Student: The target is a Staphylococcus heavy metal-associated domain-containing protein: MSEQKVKLMEEEMNVYRVQGFTCANCAGKFEKNVKKIPGVQDAKVNCGASKIDVYGNASVEELEKAGAFENLKVSPEKLANQTIQRVKDDT

The starting minibinder is: PMLIRRIRRTIDKMKDLKDETDDEELKEDLQLAINFYQRQADMLETKLDNADSDKEREKVEDDLKDTAKFATRNFKDLREKVILALLLN

Co-folded model of the target and the binder:
Amino acid sequence: MSEQKVKLMEEEMNVYRVQGFTCANCAGKFEKNVKKIPGVQDAKVNCGASKIDVYGNASVEELEKAGAFENLKVSPEKLANQTIQRVKDDT
Amino acid sequence: PMLIRRIRRTIDKMKDLKDETDDEELKEDLQLAINFYQRQADMLETKLDNADSDKEREKVEDDLKDTAKFATRNFKDLREKVILALLLN
């Protein structure tokens, strides 16, 4: 059915934990700021669950800069790193 | 006010959705959303009751509109994830 469609971008979705939201308006501002980062095609903030889905590529530093107005803390939650989690420690 | 009731109704829908899923991560996400919007609704209701000027009241109303919008979107996104989890199970 909907296997690997032609939407390669679905595999570039990264989920980040974002802590510090005090209001929904602040979450909306953060989402807008993230969408302005070069390399980000879309973003969906889920302020209740303290997460943002980022479609595209952005560093944690860029994401934290986007939330600096509210002192948001951003950390990776899951995943696009799945492919980078390779063996640095040489199994 | 009507916006506060809309937010609280959305919270109730999140509670129902939480009971419909067996996915522990989605249950946790839903509980966090319930807690967040409950706090927001209570805080904004108090601010609206205590607003001393038309300017302050208008600011609170704008915050209520944003809160209602994000609550609805948050619920719909979580509902979609719950449905997907049930279909994949």

Where do they meet?

Tutor: The binder's second and third helices cover the target's F21–C23 loop, neighboring helical residues including A24 and E31, and the stretch from K44 to A49. These structures and binding effects, however plausible, are computed rather than measured.

Student: Binder L32 grazes target G48 and A49. Does L32D improve binding?

Tutor: No, predicted binding is about as before, so we keep leucine. Aspartate only brushes G48, suggesting a peripheral position.

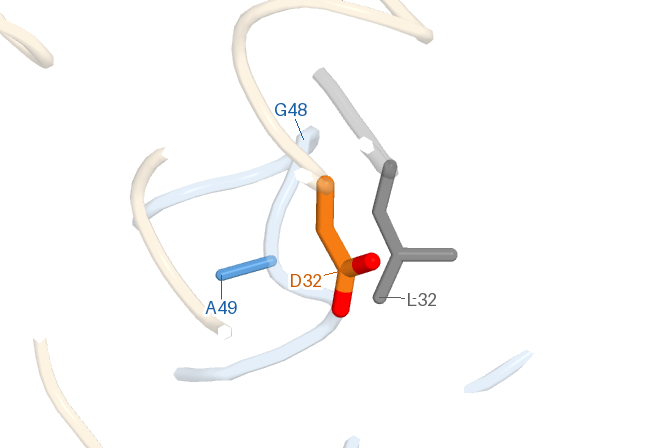
L32D near target G48 and A49, with the old side chain gray, the new one orange and target residues blue. The close-ups each come from a single predicted structure, whose polar contacts are dashed; the discussion ignores those that don't recur across predictions.

Student: Binder A33 rests on target G48, and F70 on A24, G28 and V45. Would binding suffer with A33S/F70M?

Tutor: No, it is predicted to improve, making this the best design so far. Serine hydrogen-bonds to target N46, while methionine lies against A24, A27 and V45. A flexible hydrophobic chain may suit that patch, but either substitution could be responsible.

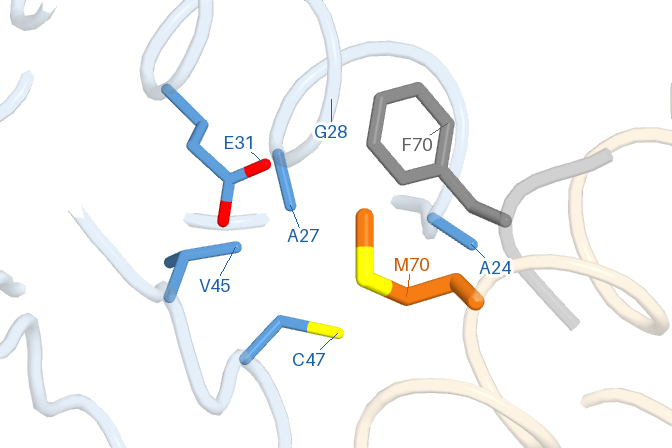
F70M with target A24, A27, G28 and V45.

Student: Binder N74 now touches target N46 and hydrogen-bonds to V45's backbone, while D77 forms a salt bridge with K44. Would skipping N74R/D77E mean missing a better binder?

Tutor: No, drop it; predicted binding declines sharply. Arginine still touches N46, but the backbone bond and salt bridge disappear, as do the binder's salt bridges to target K51. The longer side chains may shift the whole interface.

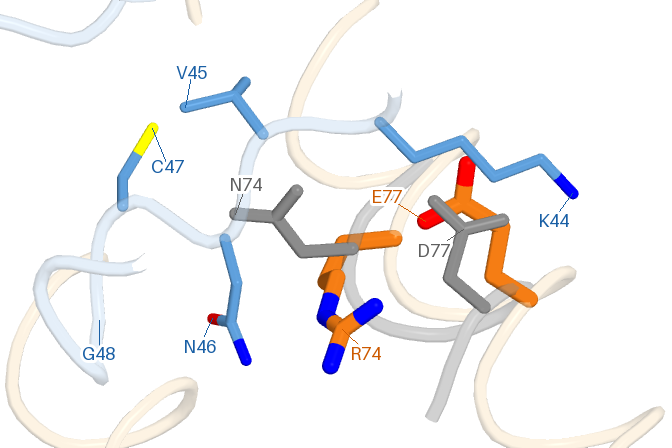
N74R/D77E with target K44, V45 and N46.

Student: Does N74K/D77Y, replacing those same partners of target V45, N46 and K44, compromise binding?

Tutor: Yes, severely in the prediction, and the binder can't be placed reliably. Lysine lacks asparagine's compact amide and tyrosine lacks aspartate's charge, so either might be to blame.

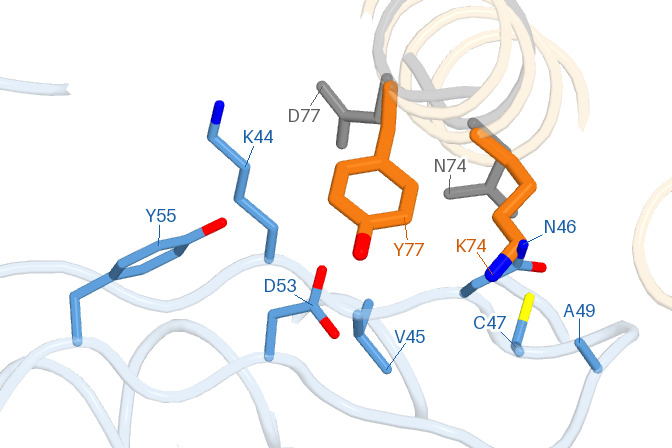
N74K/D77Y overlaid on the earlier design's pose, near target K44, V45 and N46.

Student: Is binding better with N74W alone, replacing the asparagine bonded to target V45?

Tutor: No, it is predicted to be far worse, again with no trustworthy placement. This isolates position 74, which probably lies too near the target's backbone for a bulky ring.

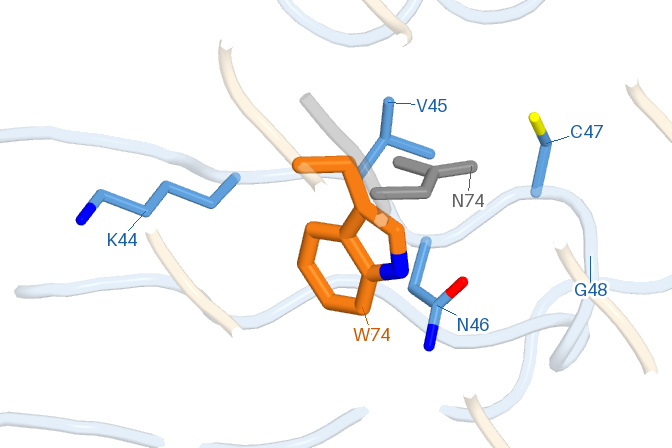
N74W near target V45, N46 and C47.

Student: Binder T67 sits against target A24. Does T67I weaken binding?

Tutor: Yes, the prediction is weaker, so threonine stays. Isoleucine still meets A24; elsewhere, binder F36 loses target C23 and binder E25 gains a salt bridge to target K78. Those contacts don't clearly explain the decline.

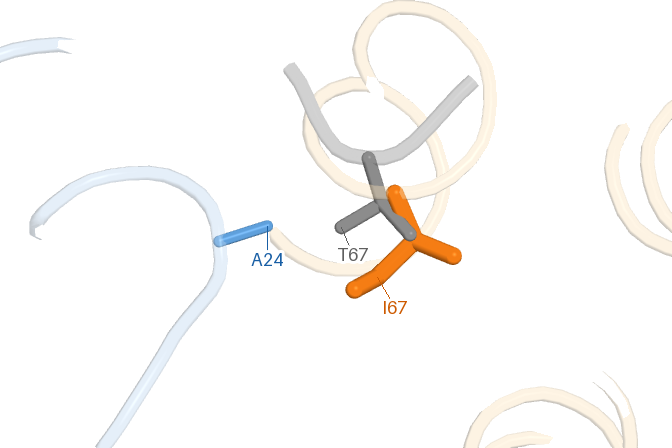
T67I beside target A24.

Student: Binder F36 covers target C23, C47 and G48, and E80 skims K44. Does F36S/E80D attach better?

Tutor: No, it is expected to attach much less well. Serine reaches only G48, and aspartate has no lasting contact. Uncovering the nonpolar cysteines seems the likelier cost, though the substitutions come together.

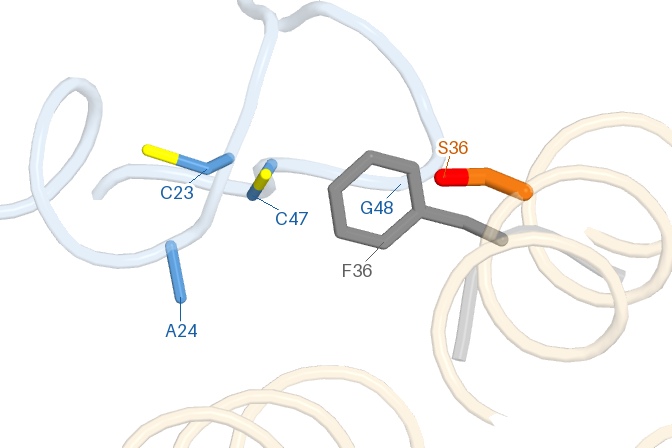
F36S with target C23, C47 and G48.

Student: Would binding suffer with N74D/D77Q, changing the residues that hold target V45, N46 and K44?

Tutor: No, modelled binding improves, and this becomes the best design so far. Aspartate nestles against target N46 and C47, hydrogen-bonding to the backbone of C47 and G48. Glutamine bonds to N46 and V45's backbone. Together, these bonds plausibly outweigh the lost K44 salt bridge.

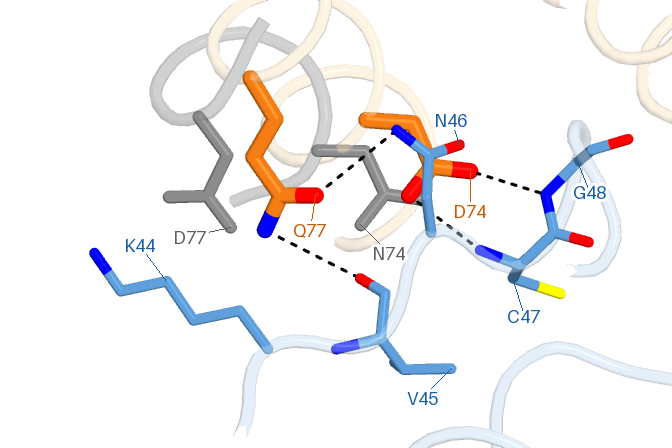
N74D/D77Q with target V45, N46, C47 and G48.

Student: Binder F36 now touches target C47 and G48. Would dropping F36W mean missing a better binder?

Tutor: Yes, keep it; it is predicted to bind better and becomes the best design so far. Tryptophan spans target F21, C23, C47 and G48 and hydrogen-bonds to F21's backbone. Its broader ring and NH donor, which phenylalanine lacks, probably explain the gain.

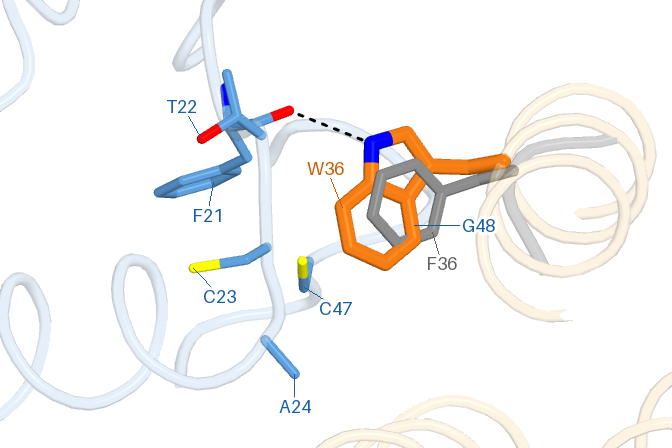
F36W with target F21, C23, C47 and G48.

Student: Binder D74 holds the backbone of target C47 and G48, while L86 has no regular partner. Does D74N/L86M compromise binding?

Tutor: No, it roughly matches in the prediction, so neither substitution is kept. Asparagine bonds to the backbone of target V45 and C47, and methionine stays uninvolved. Size and hydrogen bonding may matter more than charge at 74.

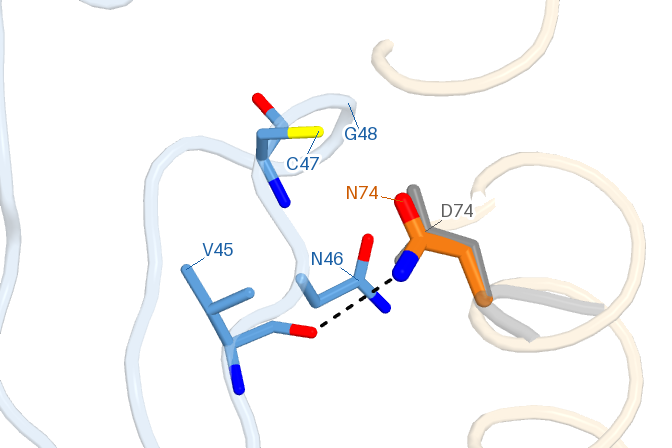
D74N near target V45, C47 and G48, with the old binder overlaid on the new pose.

Student: Binder D66 lightly touches target A24 and N25, and D74 has those backbone bonds. Is binding better after D66L/D74S?

Tutor: No, computed binding is far worse. Leucine leans on target N25, while serine merely skims V45 and N46. Serine may be too short to keep the backbone bonds, though leucine could also contribute.

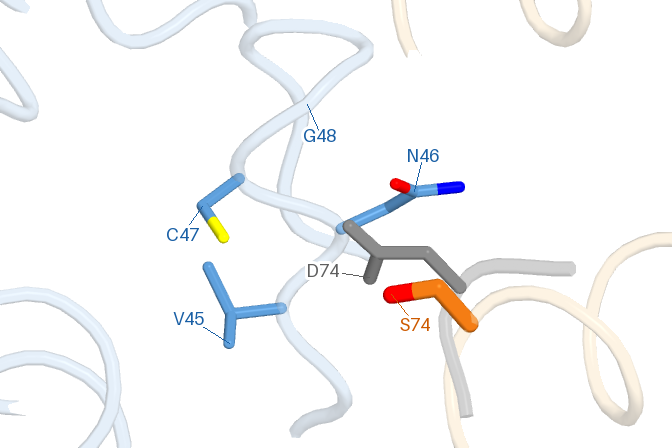
D74S with target V45, N46, C47 and G48.

Student: Binder R73 forms a salt bridge with target E31 and bonds to V45's backbone, while Q77 bonds to N46. Does R73Y/Q77F weaken binding?

Tutor: Yes, in the prediction, so it is set aside. Tyrosine hydrogen-bonds to target E31 and touches V45. Phenylalanine lies against K44 and D53, charged neighbors that may suit a nonpolar ring poorly, but this mutant can't separate the effects.

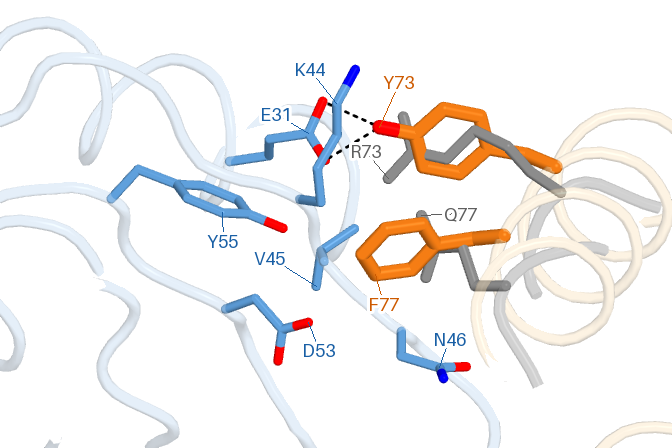
R73Y/Q77F with target E31, K44, V45 and D53.

Student: Binder R5, in the first helix, makes no lasting target contact. Does R5Y attach better?

Tutor: No, predicted attachment is about as before, and arginine stays. Tyrosine is likewise away from the interface.

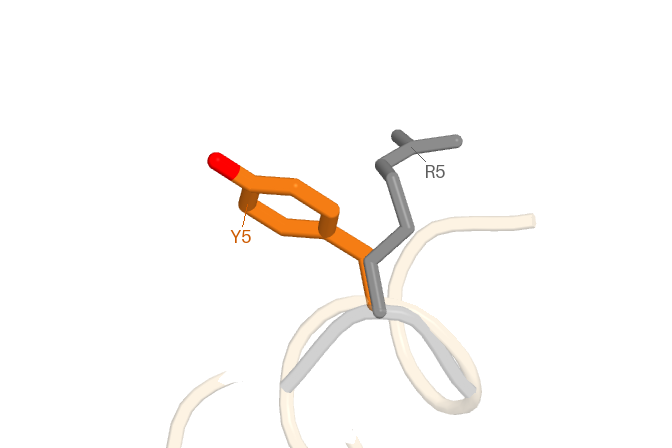
R5Y, with no target residue close enough to draw.

Student: Binder P1 and E20 lack steady partners, L32 grazes target R17, G48 and A49, and R73 holds E31 and V45. Would binding suffer with P1N/E20Q/L32D/R73Y?

Tutor: No, it is predicted to improve, so all four enter the best design so far. N1 and Q20 remain uninvolved, D32 brushes target G48 and A49, and Y73 rests against E31 and hydrogen-bonds to it. Tyrosine is a plausible contributor, though never isolated. Its presence here also casts suspicion on Q77F in the earlier pair.

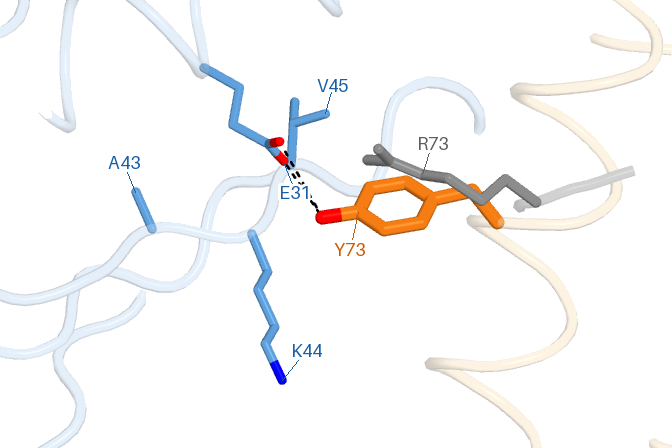
R73Y with target E31 and V45.

Student: Binder W36 bonds to target F21 and covers C23, C47 and G48. Would dropping W36M mean missing a better binder?

Tutor: No, drop it; predicted binding falls steeply. Methionine keeps only C47 and G48, and binder D66 loses a hydrogen bond to target N25. Hydrophobicity alone seems insufficient without a broad ring.

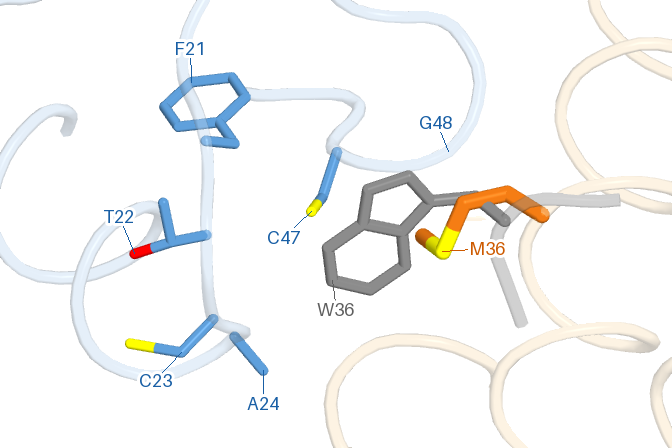
W36M with target F21, C23, C47 and G48.

Student: Binder Q40 hydrogen-bonds to target T22's backbone, and D66 to N25. Does Q40Y/D66H compromise binding?

Tutor: Yes, badly in the prediction. Tyrosine keeps the T22 bond and touches C23, but histidine meets N25 without bonding, and binder W36 loses target F21. The added bulk may displace the tryptophan.

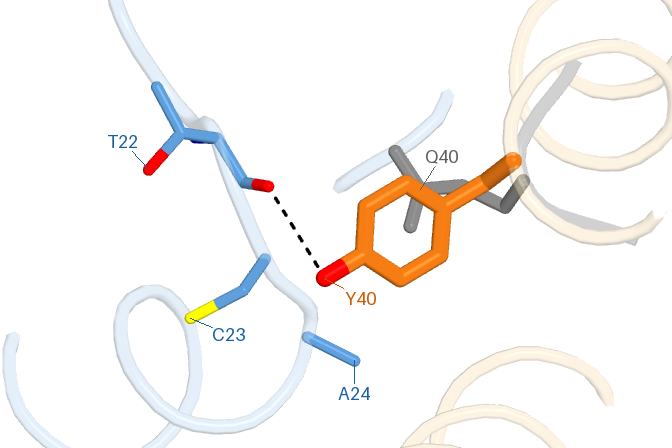
Q40Y with target T22 and C23.

Student: Binder E25 sits near the like-charged target E77, D66 bonds to N25, T67 skims A24, and Y73 bonds to E31. Is binding better after E25Q/D66P/T67S/Y73N?

Tutor: No, it is predicted to be far worse. Glutamine removes the like-charge pairing and serine still skims A24, but proline only rests on N25 and asparagine loses E31. Proline may also distort the helix, so there are several suspects.

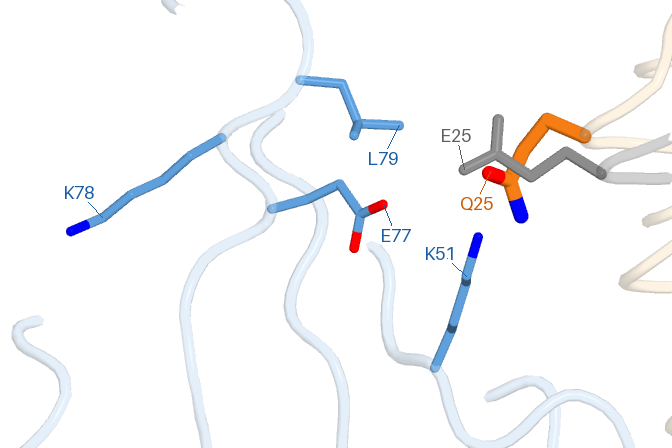
E25Q with target K51, E77 and K78.

Student: Binder W36 covers target F21 and the cysteines, and D74 bonds to the backbone of C47 and G48. Does W36L/D74L weaken binding?

Tutor: Yes, greatly in the prediction, with no dependable placement. Leucine offers neither a broad ring nor side-chain hydrogen bonds, so both anchors are probably lost.

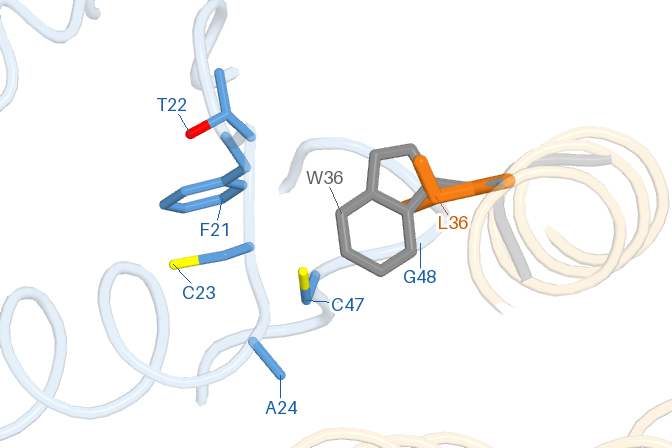
W36L overlaid on the earlier design's pose, near target F21, C23, C47 and G48.

Student: Which design is best overall?

Tutor: The one carrying P1N/E20Q/L32D/A33S/F36W/F70M/R73Y/N74D/D77Q, predicted to bind far better than the start, with a confidently modelled interface: NMLIRRIRRTIDKMKDLKDQTDDEELKEDLQDSINWYQRQADMLETKLDNADSDKEREKVEDDLKDTAKMATYDFKQLREKVILALLLN

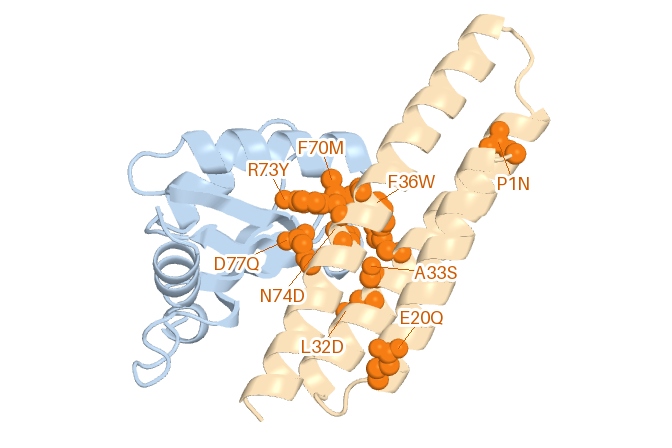
The final complex, with the target pale blue, the binder pale orange and side chains differing from the start as orange spheres.

Student: What does this target want from a binder?

Tutor: The predictions most clearly favor tryptophan at binder 36, covering the target's cysteines and bonding to F21, and aspartate or asparagine at 74, bonding to the backbone around target C47.

With less certainty, since these positions change only in combination, they favor methionine at 70 on the target's A24–V45 hydrophobic patch, serine at 33 beside G48, and hydrogen-bonding side chains around them: Q40 for target T22, D66 for N25, Y73 for E31 and Q77 for V45. Binder D29 and K81 add salt bridges to target K51 and D53.

They disfavor smaller, nonaromatic residues at 36, bulk at 74 and isoleucine at 67. Mutants with leucine, serine or a positive charge at 74, an aromatic ring at 77, or a replacement for D66 also fare poorly, though each carries other substitutions.